User: The target is a bacterial SH3 domain-containing protein: MKFIAIRQHRSEFPNPITFQKGTYLNIGEKYLGENNWDHWFFCTVEGQSGGWVPEQIIDRVDENSGYALENYTAKELEVNAGDELKVDQSLNGWMWCTRIQDGESGWVPENLLVQKLK

The starting minibinder is: MKMTKEQLEEARRLAFEYLKEVGIEDVEIDFEGLNLENAAKEQDVNVEAAEKNGVLDGVTLDLDDVIVNMLFYLDEDGEVELAANAYPKRR

How does it sit?

Expert: The binder's second strand covers target I4 and I6, while its third runs along target V114 to K118. A loop and the third helix meet target R7, Q8 and N80 to D83. All structures and outcomes here are computed, not measured.

User: Binder N69, on the second strand, touches target I6. Is N69D an upgrade or a downgrade?

Expert: A predicted upgrade, and it is kept. D69 still touches target I6, so the contacts don't explain the gain.

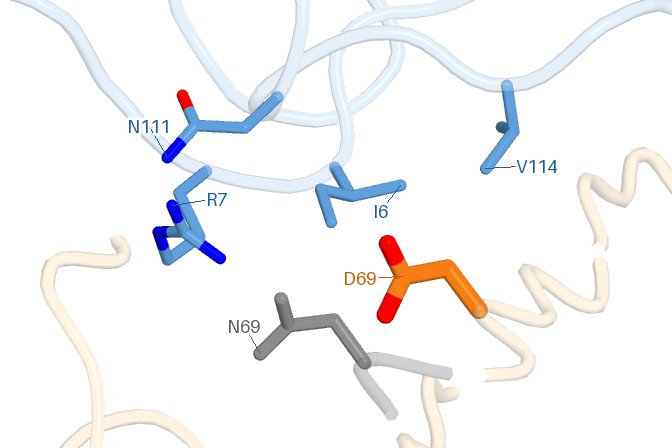
N69D near target I6, R7, N111 and V114, with the old side chain gray, the new orange and target residues blue. Dashes in these pictures mark polar contacts in a single prediction; a bond that most other predictions lack is treated as absent in the text.

User: Binder Y18, in the first helix, rests against target L117. Is Y18I expected to bind less well than the best design so far?

Expert: Yes, weaker binding is expected. I18 has no lasting contact, and despite new polar contacts elsewhere, binder L82 loses target L117 and binder A84 loses its backbone hydrogen bond to target Q115. Isoleucine probably lacks the ring's reach.

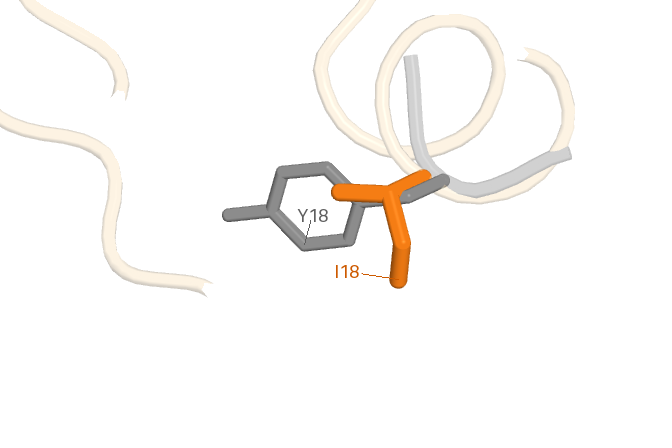
Y18I, with the old binder overlaid on the new pose and no target residue close enough to show.

User: Binder loop residue D44 touches target Q8, and their backbones hydrogen-bond. Is D44S harmful or helpful?

Expert: Neither, by prediction, so D44 stays. Serine only grazes target Q8, suggesting that close contact here adds little.

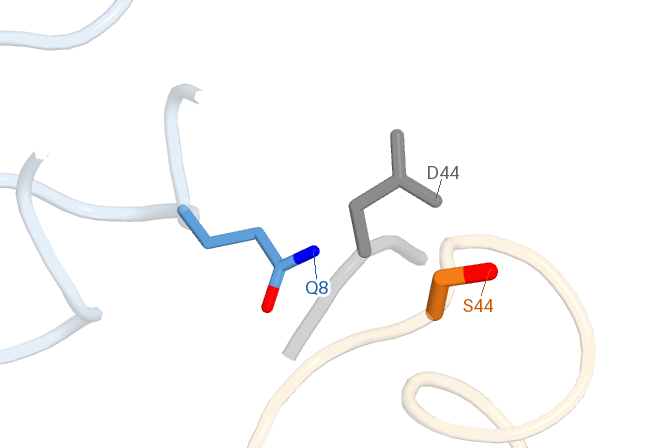
D44S beside target Q8, with the old binder overlaid on the new pose.

User: Back at binder Y18, against target L117, does Y18Q disrupt association?

Expert: Yes, predicted association weakens. Glutamine finds no steady partner, and binder L82 again loses target L117 as other contacts rearrange. A flexible amide seems a poor substitute for a ring beside leucine.

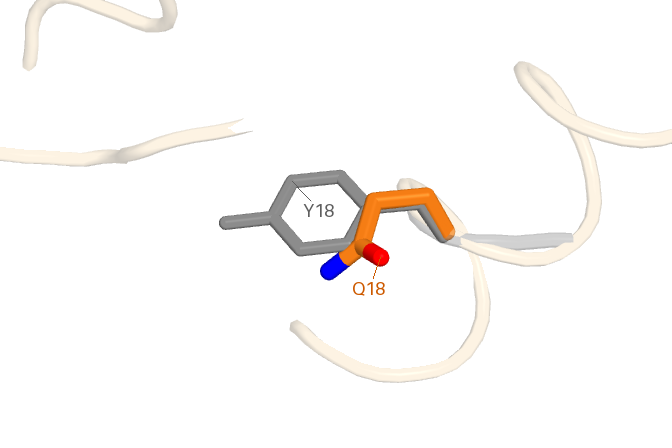
Y18Q, with the old binder overlaid on the new pose and no target residue in range.

User: Binder A83, on the third strand, nestles against target I4 and V114. Is A83Q a step up or down?

Expert: A large predicted step down. No reliable pose emerges, plausibly because glutamine is too long and polar for this tight, greasy spot.

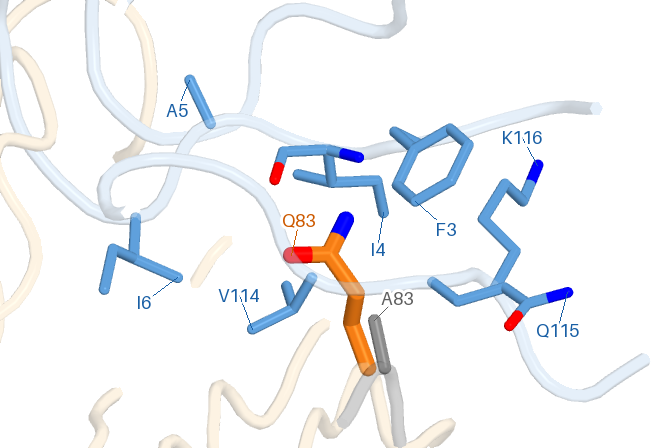
A83Q placed on the earlier pose, among target I4, I6, V114 and Q115.

User: Is A83L, replacing that same methyl against target I4 and V114, predicted to bind less well?

Expert: Yes, weaker binding is predicted. The binder adopts a different pose, with L83 against target N111. Since a hydrophobic replacement also loses ground, size is the likely constraint.

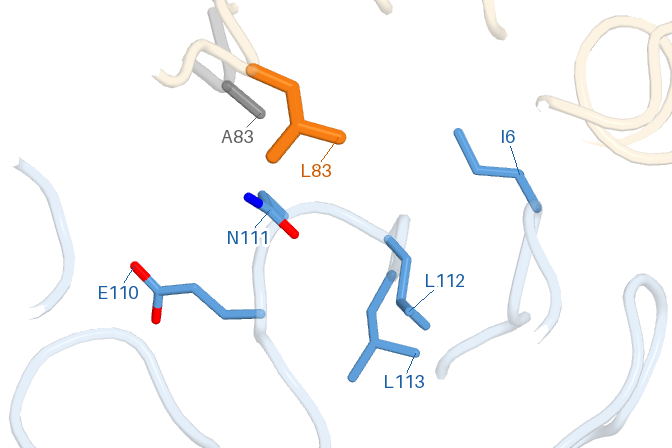
A83L near target I6, N111 and L113, with the old binder overlaid on the new pose.

User: Binder R90, in the tail, touches target N36. Does R90N help or hurt?

Expert: Neither, in the predictions. Asparagine makes no lasting contact, so this interaction appears dispensable.

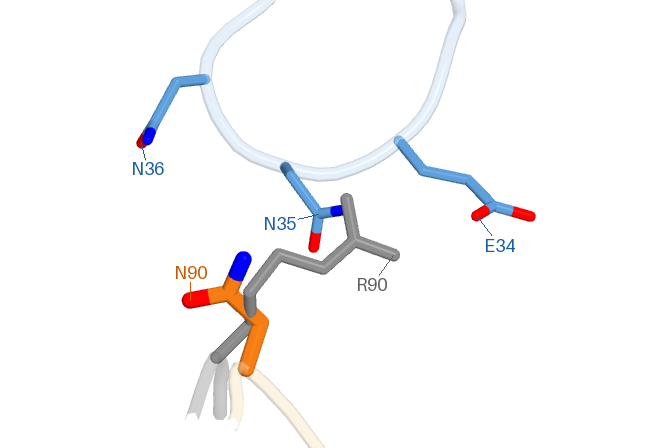
R90N near target E34, N35 and N36.

User: Does R90V, at that same contact with target N36, disrupt association?

Expert: No, predicted association is about the same, and R90 stays. Valine still touches target N36, and arginine's charge seems unnecessary.

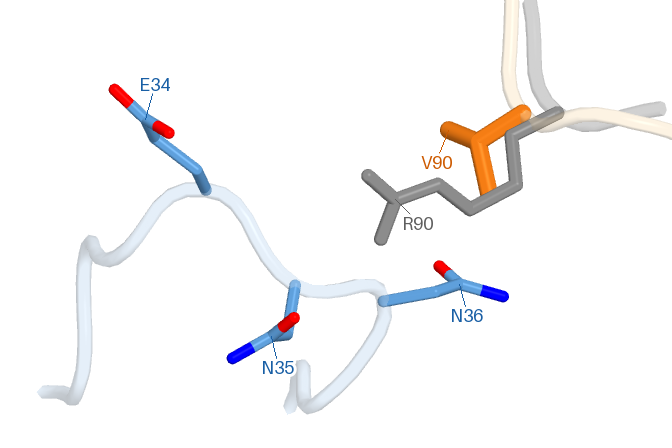
R90V near target E34, N35 and N36.

User: Binder L82, on the third strand, leans on target L117. Is L82K an upgrade or a downgrade?

Expert: A computed downgrade. Lysine loses the contact, probably because its charged tip prefers water and its slender chain offers less hydrophobic surface.

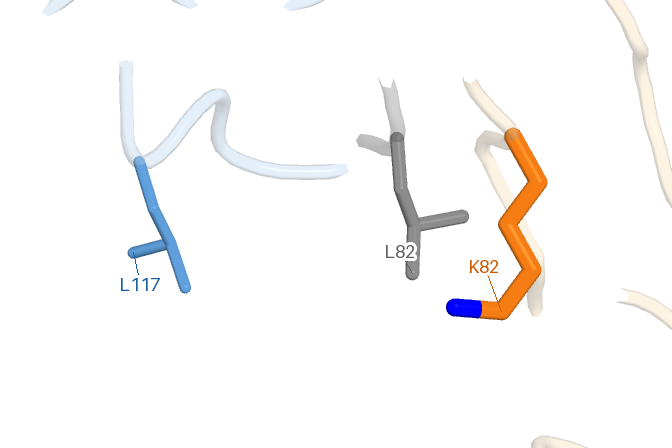
L82K beside target L117.

User: Further along that strand, binder N85 meets target V114. Is weaker binding expected from N85M?

Expert: No, better binding is expected, and M85 joins D69 in the best design so far. Methionine touches target V114 and Q115, although binder D44 loses its packing against target Q8. A pliable nonpolar chain probably suits the valine better than an amide does.

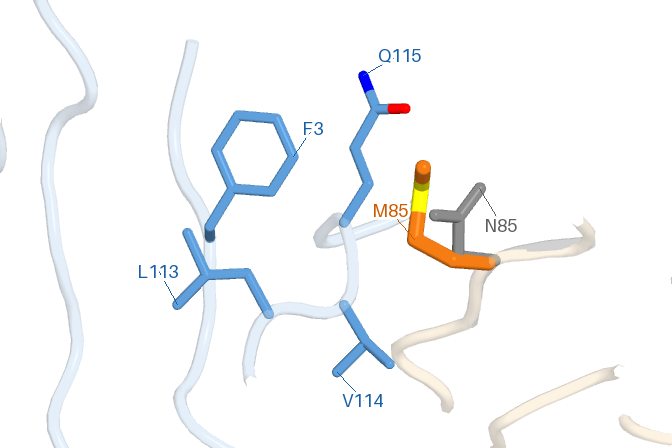
N85M among target F3, L113, V114 and Q115.

User: Binder D69 touches target I6. With M85 present, is the reverse swap, D69N, harmful or helpful?

Expert: Neither, as modelled, so D69 stays. N69 keeps target I6 and hydrogen-bonds to the backbone of target N111, while binder M85 gains target F3. These contacts may offset the lost charge, so aspartate's earlier advantage seems to depend on its surroundings.

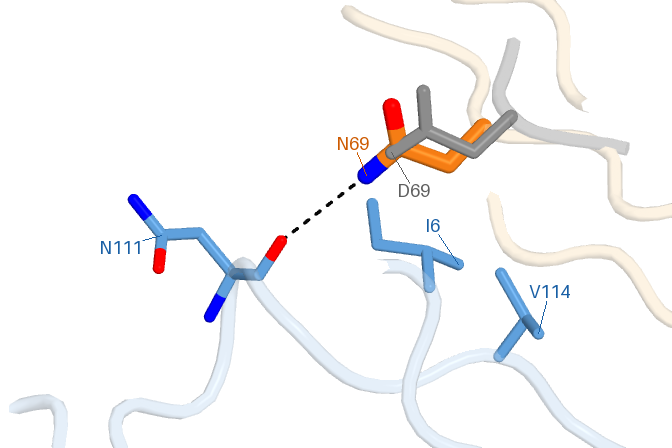
D69N near target I6, N111 and V114.

User: Binder A50, in the third helix, just brushes target A81. Does A50L disrupt association?

Expert: Yes, severely, by prediction. The variant has no dependable pose. The helix probably lies too close to the target to admit leucine: a light contact need not mean spare room.

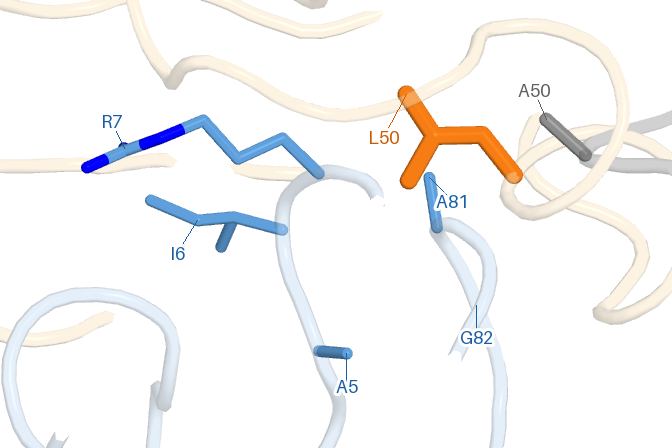
A50L placed on the earlier pose, near target I6, R7, A81 and G82.

User: Binder Y18 still meets target L117. Is Y18L a step up or down?

Expert: A predicted step down. L18 makes no steady contact, and binder L82 loses target L117, as with isoleucine and glutamine. Hydrophobicity alone seems insufficient; the longer, flat tyrosine may brace this end of the interface.

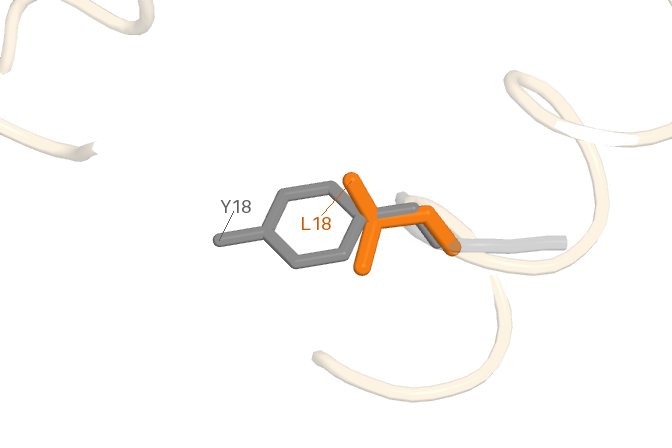
Y18L, with the old binder overlaid on the new pose and no target residue near enough to draw.

User: Binder M85 lies against target V114 and Q115. Is M85W expected to bind less well?

Expert: Yes, far weaker binding is expected. No convincing pose is found, suggesting that the bulky, rigid indole cannot fit where methionine bends into place.

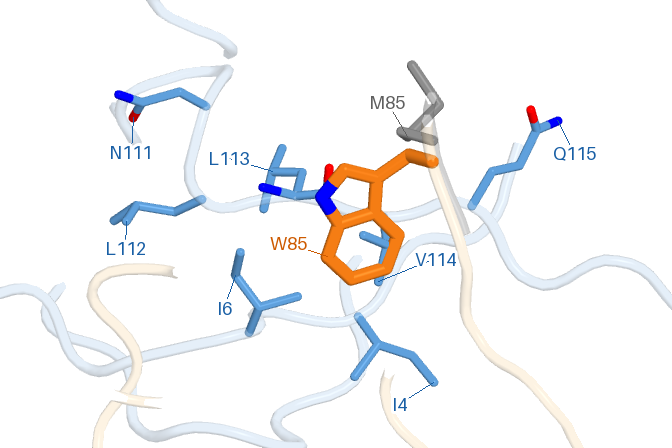
M85W placed on the earlier pose, among target I4, I6, V114 and Q115.

User: Binder G58, on the first strand, has no lasting target contact. Is G58I harmful or helpful?

Expert: Helpful, by prediction, and it is carried forward with D69 and M85. I58 reaches target I6, as does binder L71. Target R7 gains a hydrogen bond with binder Q43 and a salt bridge with binder D69. Isoleucine likely fills a gap left by glycine and steadies the neighbouring contacts.

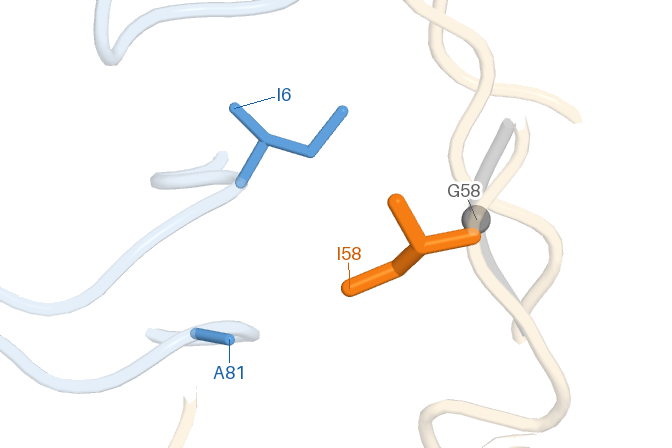
G58I near target I6 and A81.

User: Binder loop residue V55 skims target A81 and G82. Does V55I disrupt association?

Expert: Yes, modelled association weakens. I55 settles against target G82, but binder Q43 and D69 lose their bonds to target R7. The extra carbon may nudge those partners out of alignment.

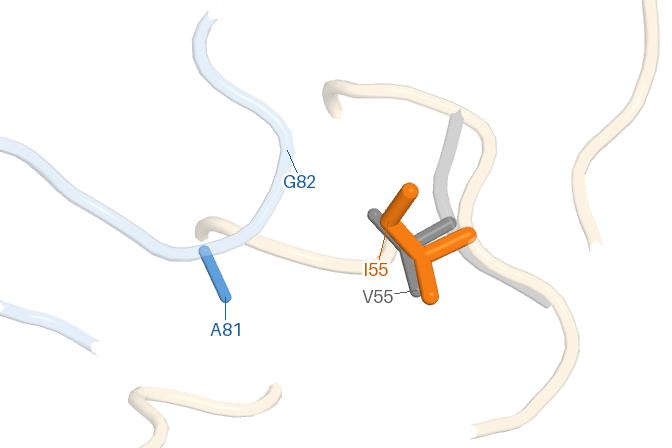
V55I beside target A81 and G82.

User: Binder M85 now touches target F3 and V114. Is M85I an upgrade or a downgrade?

Expert: A predicted downgrade. The pose shifts, and I85 keeps target V114 but trades target F3 for N111. Binder Y18 loses target L117, and binder D44 loses its backbone bond to target Q8. Branching near the backbone probably fits less well than methionine's unbranched chain.

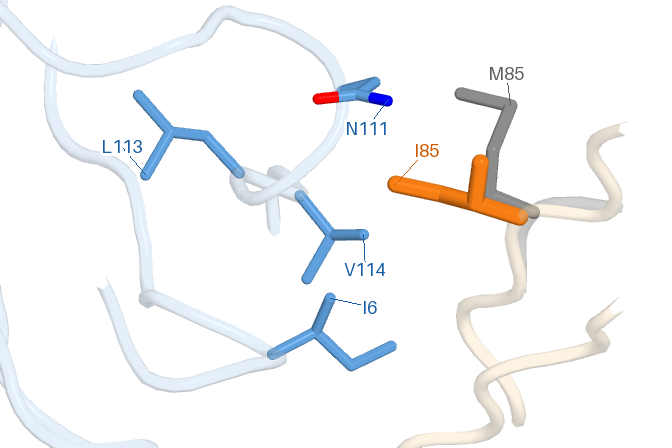
M85I near target I6, N111, L113 and V114, with the old binder overlaid on the new pose.

User: Which design is best overall?

Expert: The variant combining N69D, N85M and G58I, which has a confidently modelled interface and is predicted to bind far better than the start: MKMTKEQLEEARRLAFEYLKEVGIEDVEIDFEGLNLENAAKEQDVNVEAAEKNGVLDIVTLDLDDVIVDMLFYLDEDGEVELAAMAYPKRR

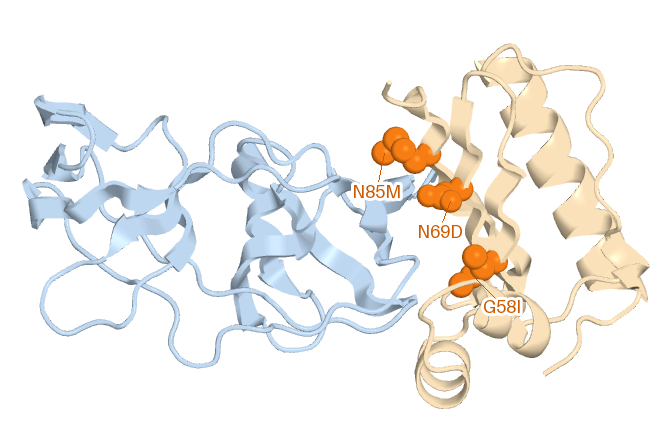
The final complex, with the target pale blue, the binder pale orange and the side chains changed by G58I, N69D and N85M as orange spheres.

User: What does this target want from a binder?

Expert: The predictions favor closely fitted nonpolar cover for target F3, I4, I6 and V114. On the binder, that means isoleucine at 58, flexible methionine at 85 and small alanine at 83, alongside L71 and Y73. Target L117 is best served by the binder's aromatic Y18 and hydrophobic L82.

Polar contacts border this patch: binder Q43 and D69 engage target R7, binder N53 bonds to target A81 and D83, binder E81 pairs with target K118, and binder A84 shares a backbone hydrogen bond with target Q115. Binder positions 44 and 90 tolerate the swaps tried.

The predictions argue against enlarging binder A50, V55 or A83, putting a bulky ring or early branching at 85, placing lysine at 82, or giving up the ring at 18. Added bulk appears useful only where there is a gap to fill.